Point mutations in a minibinder against glutaconyl-CoA decarboxylase subunit gamma

The surface covered by the binder was a patch of strands and adjoining loops on glutaconyl-CoA decarboxylase subunit gamma from Rhodobacterales, where methionines and prolines lay among charged and polar residues. The binder was a largely helical minibinder of 91 residues. All structures and binding outcomes described here were predicted by computation, and none was measured.

Target sequence, which may be one domain of the protein: MFFELNGQPRVIRVPNRLVKSSTEQRPKAEAGNANHIGAPMPGVVATVAVTTGQEVKEGDLLLTIEAMKMETGIHAERDATIKAVHATPGGQIDAKDLLVELQ

Starting binder sequence: HNSHFSAASAARFRRSFDRLLRERFDAFRRIFRRQGLGEDLSDEEFLEAMYFMREVFLDYNERRGIDAGRFSDDEILRRMEEFVRDHVRPR

Predicted structure:
Amino acid sequence: MFFELNGQPRVIRVPNRLVKSSTEQRPKAEAGNANHIGAPMPGVVATVAVTTGQEVKEGDLLLTIEAMKMETGIHAERDATIKAVHATPGGQIDAKDLLVELQ
Amino acid sequence: HNSHFSAASAARFRRSFDRLLRERFDAFRRIFRRQGLGEDLSDEEFLEAMYFMREVFLDYNERRGIDAGRFSDDEILRRMEEFVRDHVRPR
């Protein structure tokens, strides 16, 4: 949508997704909590390879994230059971967003 | 094994990585090119991709109990090459 018809900025109808996202704040990974798998930086979740209740072993893929035409995986660092999955494919994420909980 | 490290350690890694990225930019380009990555990115876009990779690489090592803030320049380049080969794919 263009809004510079007379060279003046104007209030436009572009939804302010940031404001709405702020009021629906996503849970954050707690630093130092080995059961919290947080986003290392902003990006988009590409795939989610696990479901709640799934047992994983060290090295198993949990999910992938993408930015700048590159995709990288986040892997389990120990044997664990998936307690919760907060990441969804296609979802935008910010640094420290809680993506997966282990137990 | 504890997977978190001090903010000072992370900051030390970021400073070393950013300095090395400026000093050895062609080496970073070559690492990614060998895996078919980044060839269609401008230098500015590639730098932005490297700031993304900096954080993912830091997180990867921290989760494995490895203090990246103690890596030498050669260790950063070698471990980045291994990381890219093993864990990074084109979208």

In the starting model, the binder's third helix lay across the target loops bearing M41 and M68, and its C-terminal strand and tail made backbone hydrogen bonds with target E71 and K69. Each variant added one mutation to the running best, initially the starting design, and was compared with it.

The first variant changed S to H at position 3, in the binder's N-terminal loop, where the serine had no steady contact with the target. No effect on affinity was predicted. The histidine also found no lasting partner, which probably explained the tolerance, and the starting design remained the running best.

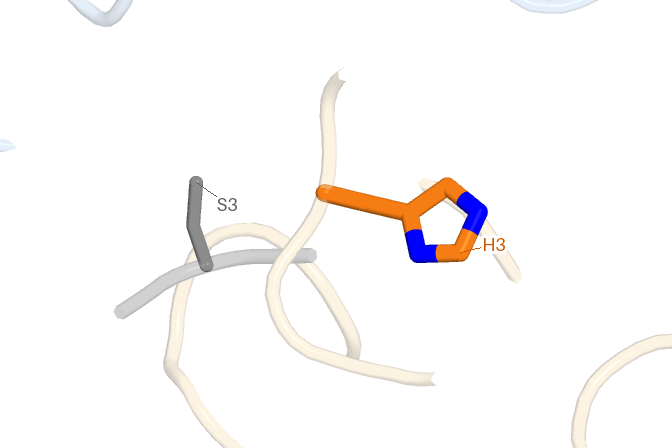
S to H at position 3, with the old side chain gray and the new one orange; target residues, blue in close-ups, are too distant to be drawn here. Throughout, dashed lines are the polar contacts of just the one model drawn; some don't hold up in repeat predictions, and the text doesn't count them.

Binder F52, in the third helix, packed against target M41, I65, E66, A67 and T72. With F to E at position 52 swapped in, the design ended up a far weaker binder in the prediction. It could not be placed reliably on the target, probably because a charged carboxylate was a poor occupant of this largely nonpolar site.

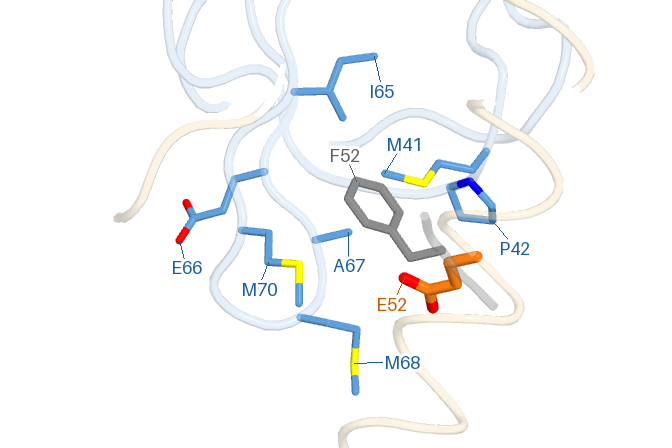
F to E at position 52, shown with target M41, I65, E66, A67 and their neighbors.

One helical turn along, E to I at position 55 replaced a glutamate that rested against target M41. As a variant of the running best, it was predicted to bind much more weakly. No dependable model of the complex emerged. The earlier contact did not explain this, since isoleucine would ordinarily suit a methionine neighbor.

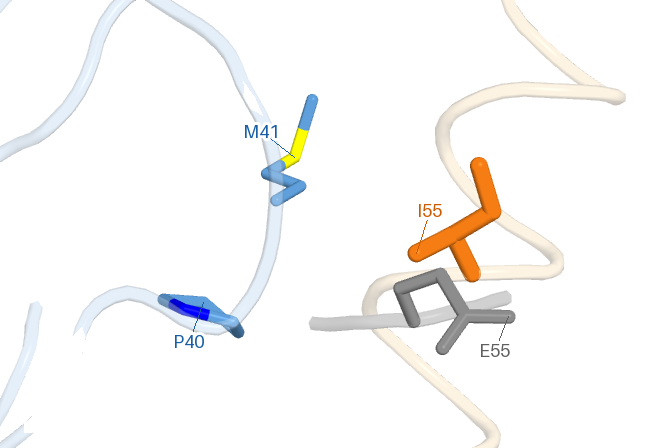
E to I at position 55, beside target P40 and M41.

The mutation D to Y at position 40 altered a binder loop residue that formed a salt bridge with target K69. It was expected to weaken the complex greatly. The binder's placement became uncertain, and the likely cause was that a bulky, neutral tyrosine could not supply the charge pairing with the lysine.

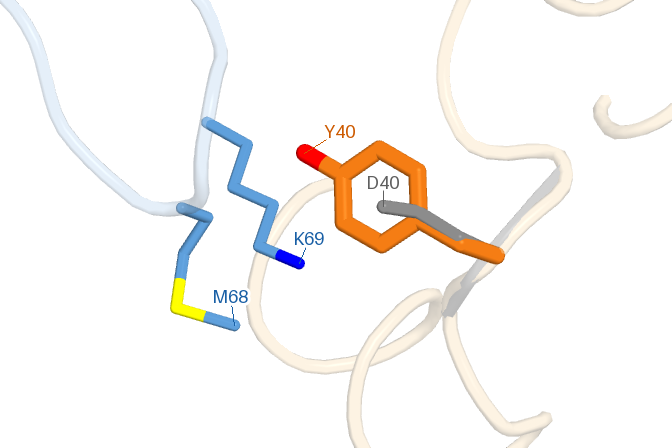
D to Y at position 40, overlaid on the earlier pose with target M68 and K69.

In the third helix, D to E at position 59 lengthened an acidic side chain that lay against target P40. The predicted effect on affinity was severely detrimental, and no convincing bound arrangement was found. Because the charge was conserved, the result suggested that side-chain length or geometry mattered beside the proline.

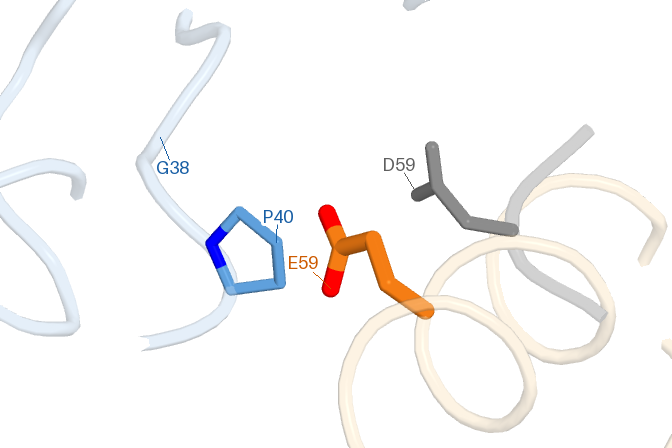
D to E at position 59, near target G38 and P40.

Binder M53, also in the third helix, contacted target M70. Swapping in M to Y at position 53 gave a stronger predicted binder, which became the running best. The tyrosine kept the M70 contact and both packed against and hydrogen-bonded to target T72. Elsewhere, binder V56 reached target P40, and binder H87 gained hydrogen bonds to target G73 and H75, while binder A49 lost target M70 and binder F52 lost target E66 and T72. A ring tipped with a hydroxyl plausibly suited a site where a methionine adjoined a threonine.

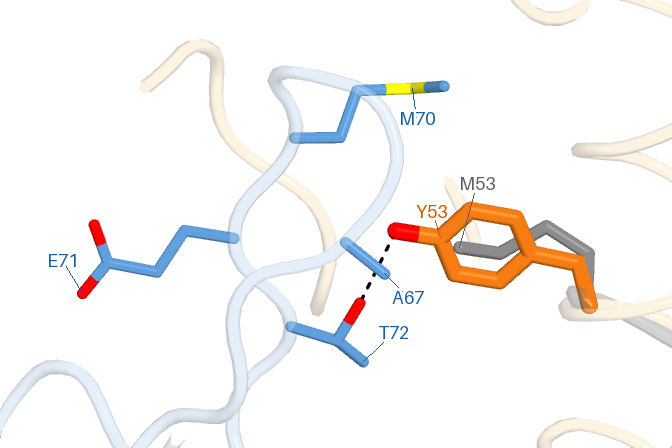
M to Y at position 53, with the old binder overlaid on the new pose beside target A67, M70, E71 and T72.

With Y53 carried forward, L to E at position 37 replaced a loop leucine that also leaned on target M70. This variant was computed to be a far weaker binder than the running best. Its position on the target was unresolved, consistent with M70 needing nonpolar cover that a glutamate could not give.

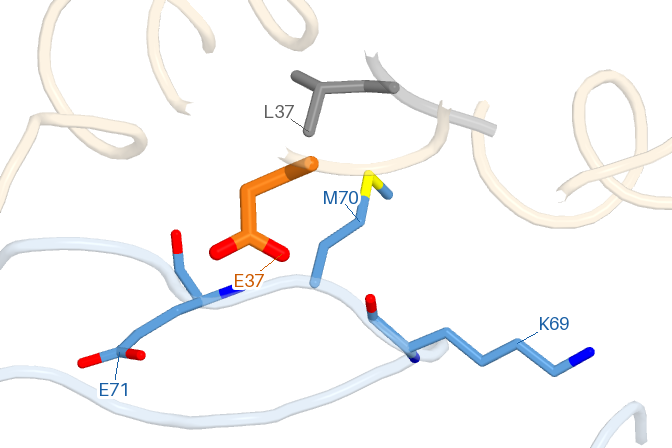
L to E at position 37, facing target K69, M70 and E71.

In the N-terminal loop, H to M at position 4 exchanged a residue that touched target A31. The mutation was expected to leave the strength of the complex about unchanged, and it was not retained. The methionine touched target G32 instead, apparently trading one peripheral contact for another of similar value.

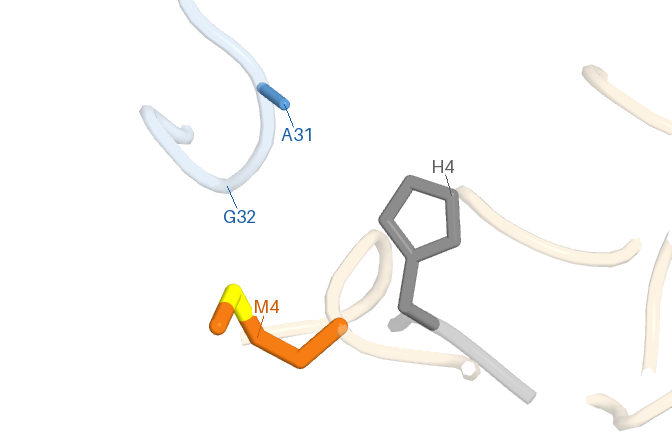
H to M at position 4, next to target A31 and G32.

The mutation V to R at position 88 fell in the binder's strand, where the valine sat against target M70. Its computed effect on affinity was strongly detrimental, and the model offered no trustworthy docking. A long, charged side chain probably fitted poorly beside the methionine and may have disturbed the adjacent backbone pairing.

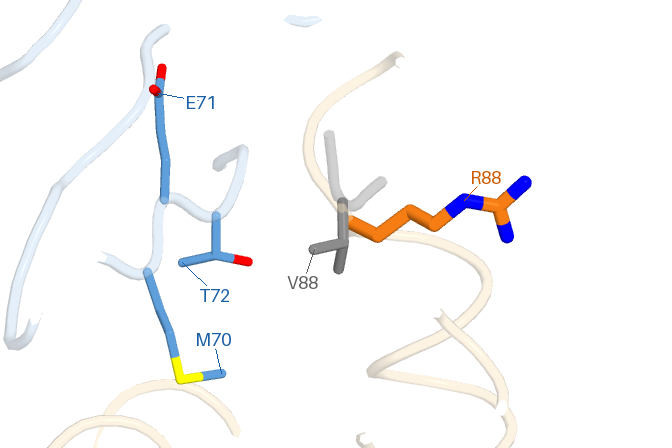
V to R at position 88, alongside target M70, E71 and T72.

Binder R64, in the third helix, lay against target E77 and formed a salt bridge with it. Once R to S at position 64 was introduced, predicted binding ended up far weaker, with no well-defined complex. Serine lacked both the reach and the positive charge of arginine, so loss of the ion pair was the likely cause.

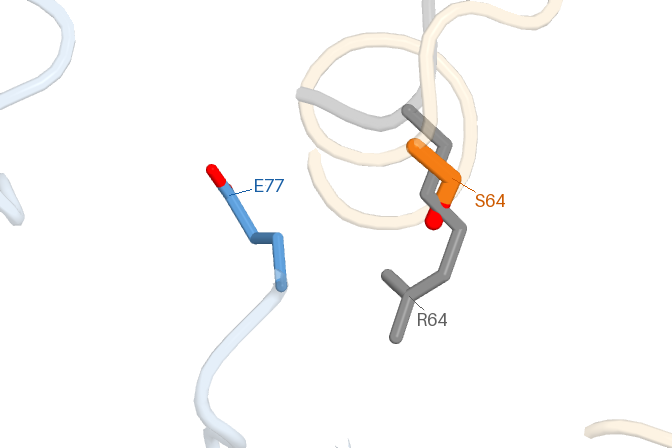
R to S at position 64, opposite target E77.

In the same helix, Y to L at position 51 replaced a tyrosine without any persistent target contact. The variant was modelled as about as effective a binder as the running best, which stayed in place. The leucine only grazed target M41, suggesting that this position contributed little to the interface.

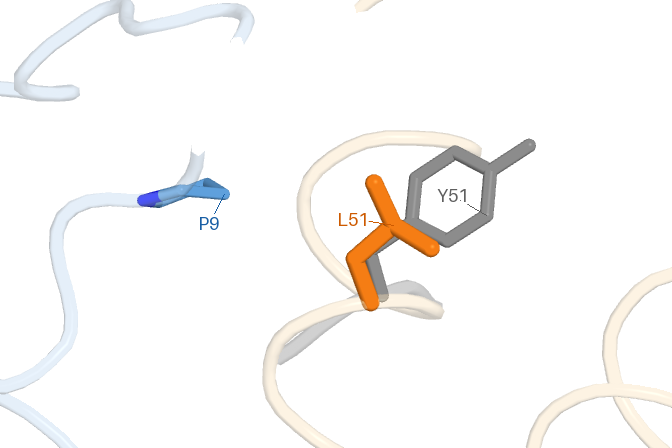
Y to L at position 51, shown with target P9.

The mutation Y to W at position 53 enlarged the ring that packed against target M70 and T72 and hydrogen-bonded to the latter. It was expected to weaken the complex, so tyrosine was kept. Tryptophan contacted target M70, E71 and T72 but made no hydrogen bond to the threonine. Binder H87 shifted its backbone hydrogen bond from target G73 to T72, and binder L41 gained target M68, while binder V56 and R64 lost their packing against target P40 and E77, respectively. The extra bulk apparently did not make up for the missing hydroxyl and the altered seating.

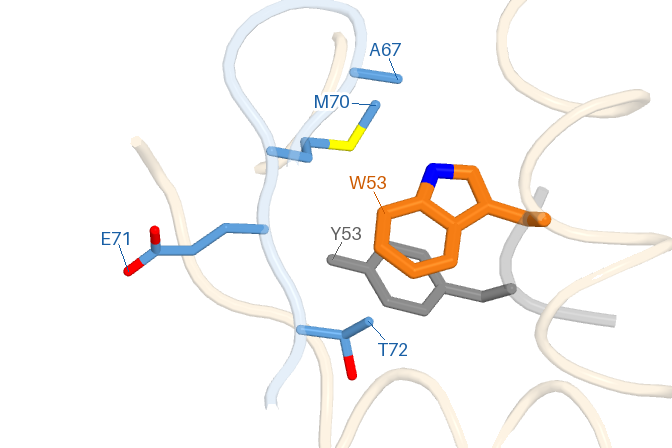
Y to W at position 53, among target A67, M70, E71 and T72.

Back in the strand, V to Y at position 88 put an aromatic residue in place of the valine that contacted target M70. The effect on predicted affinity was highly detrimental, and the bound orientation could not be established. Together with the arginine result, this pointed to a need for a compact side chain, perhaps helped by the preference of branched valine for strands.

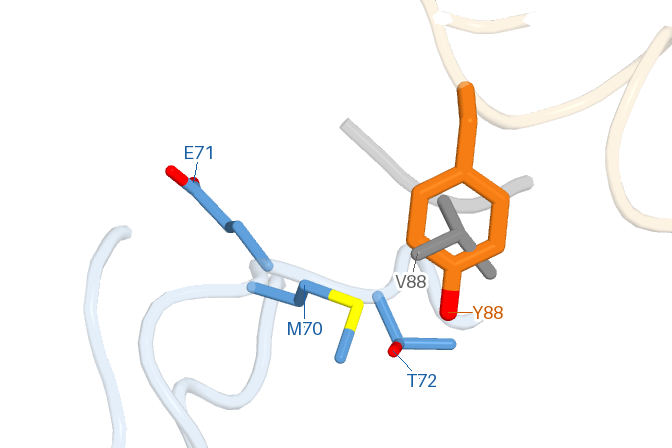
V to Y at position 88, overlaid on the earlier pose with target M70, E71 and T72.

Binder H87, at the end of the fourth helix, paired its backbone with that of target G73 and both touched and hydrogen-bonded to target H75. Substituting H to L at position 87 left a much weaker predicted binder, for which no reliable interface was obtained. The leucine side chain could not form hydrogen bonds, so the loss of a polar partner for H75 was a plausible cause.

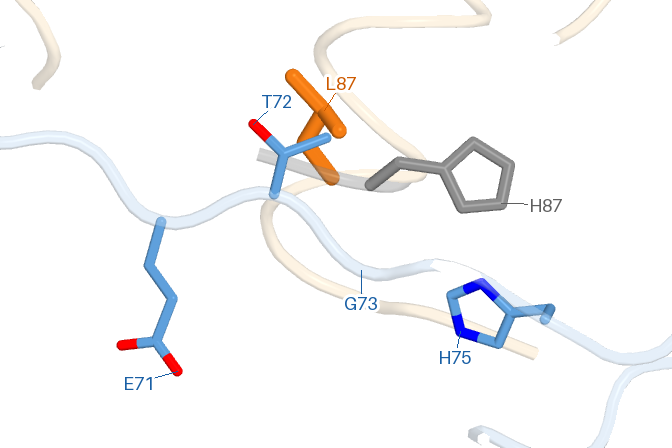
H to L at position 87, overlaid on the earlier pose with target E71, T72, G73 and H75.

In the third helix, V to L at position 56 extended a side chain that rested on target P40. Relative to the running best, the variant was a weaker binder in the prediction. Leucine kept the P40 contact and also reached target T72, but binder R64 no longer packed against target E77. The larger residue may have nudged the helix out of its preferred position.

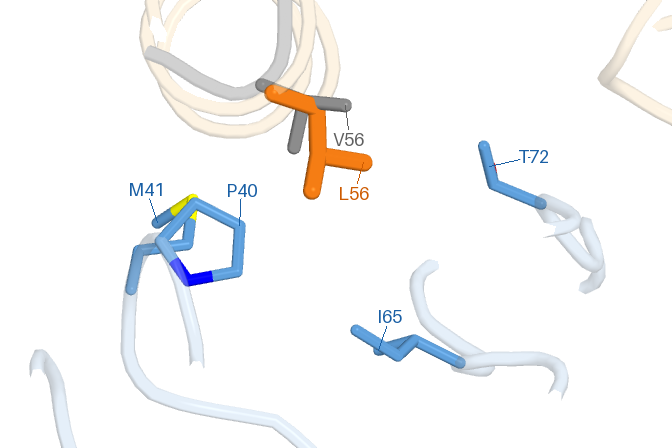
V to L at position 56, amid target P40, M41, I65 and T72.

The mutation H to N at position 87 replaced the histidine that bonded to the backbone of target G73 and lay against target H75, with which it shared a hydrogen bond. It was expected to strengthen the complex greatly, and the variant, carrying Y53 and N87, became the running best. Asparagine preserved the hydrogen bonds to G73 and H75 without packing against H75. No new contact accounted for the gain, but a smaller polar group may have satisfied H75 with less crowding, which also fitted the leucine result.

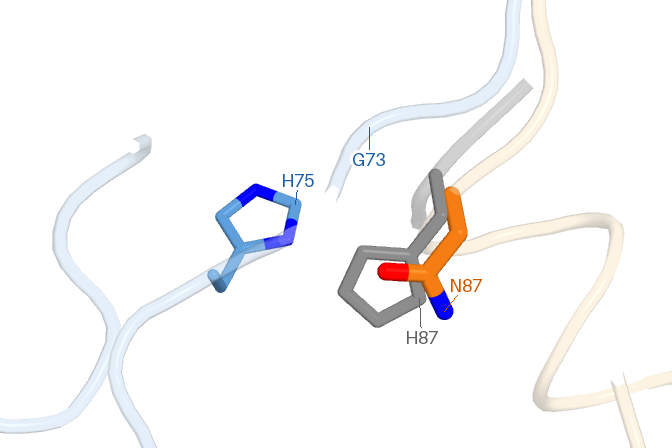
H to N at position 87, beside target G73 and H75.

On this background, S to H at position 3 was tried again, the serine now lightly brushing target G32. No effect on affinity was expected, and serine was retained. The histidine made the same glancing contact, so the position still appeared marginal.

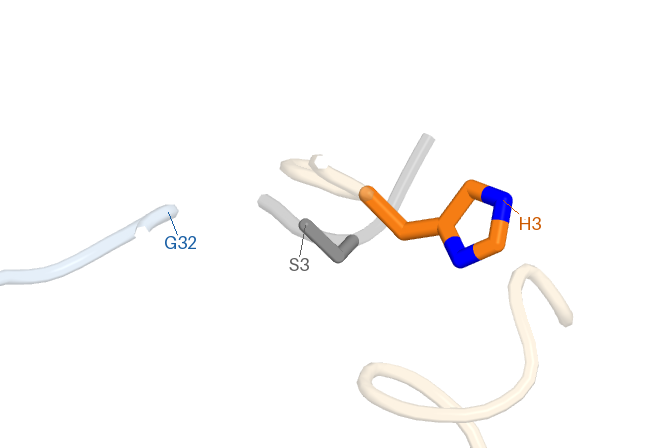
S to H at position 3, near target G32.

In the running best, binder F52 contacted target M41 and A67. With F to L at position 52 swapped in, the design ended up a stronger predicted binder and became the running best. Leucine settled against target P42 and M68 instead, and target M41 gained binder V56 as a partner while losing binder E55. Read alongside the glutamate variant, this suggested that the site required a nonpolar residue and that leucine fitted between the target loops better than a rigid ring.

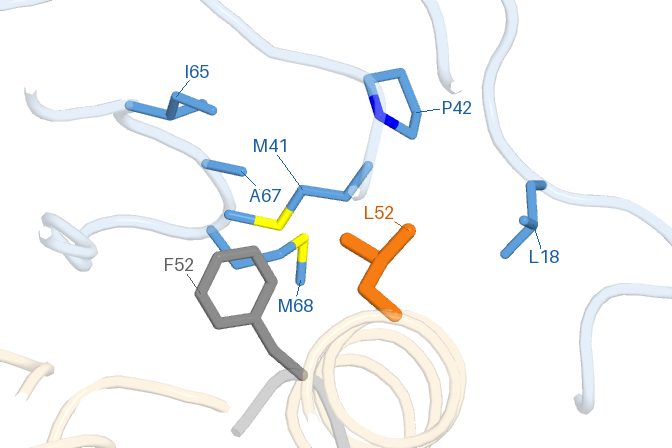
F to L at position 52, with target residues including M41, P42, A67 and M68.

The best design overall combined M to Y at position 53, H to N at position 87 and F to L at position 52. It was predicted to bind far more strongly than the starting design, and its interface was modelled with confidence.

Final binder sequence: HNSHFSAASAARFRRSFDRLLRERFDAFRRIFRRQGLGEDLSDEEFLEAMYLYREVFLDYNERRGIDAGRFSDDEILRRMEEFVRDNVRPR

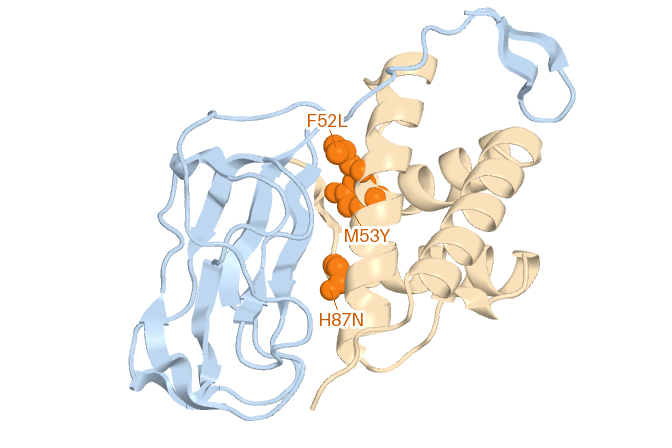
The whole final complex, with the target pale blue, the binder pale orange and the side chains that differ from the start as orange spheres.

Taken together, the predictions favored closely sized nonpolar side chains over the target's methionines and prolines. These were leucine at binder position 52 against target P42 and M68, valine at 56 against target P40 and M41, and leucine at 37 and valine at 88 around target M70. Along the target strand they favored hydrogen bonding, with tyrosine at binder position 53 covering M70 while bonding to T72, and a small polar asparagine at 87 engaging G73 and H75. They also favored keeping the salt bridges from binder D40 to target K69 and from binder R64 to target E77, the short binder D59 beside target P40, and, for unclear reasons, binder E55. Binder R63, R89 and R91 supplied further polar contacts but were not varied.

The predictions disfavored charge at binder positions 37, 52 and 88, bulkier replacements for Y53, V56, D59 or V88, a nonpolar residue at 87, and removal of either tested salt bridge. The mutations tried at positions 3, 4 and 51 made little difference. Touching more of the target was not enough by itself, since tryptophan at 53 and leucine at 56 both did so and both lowered predicted affinity.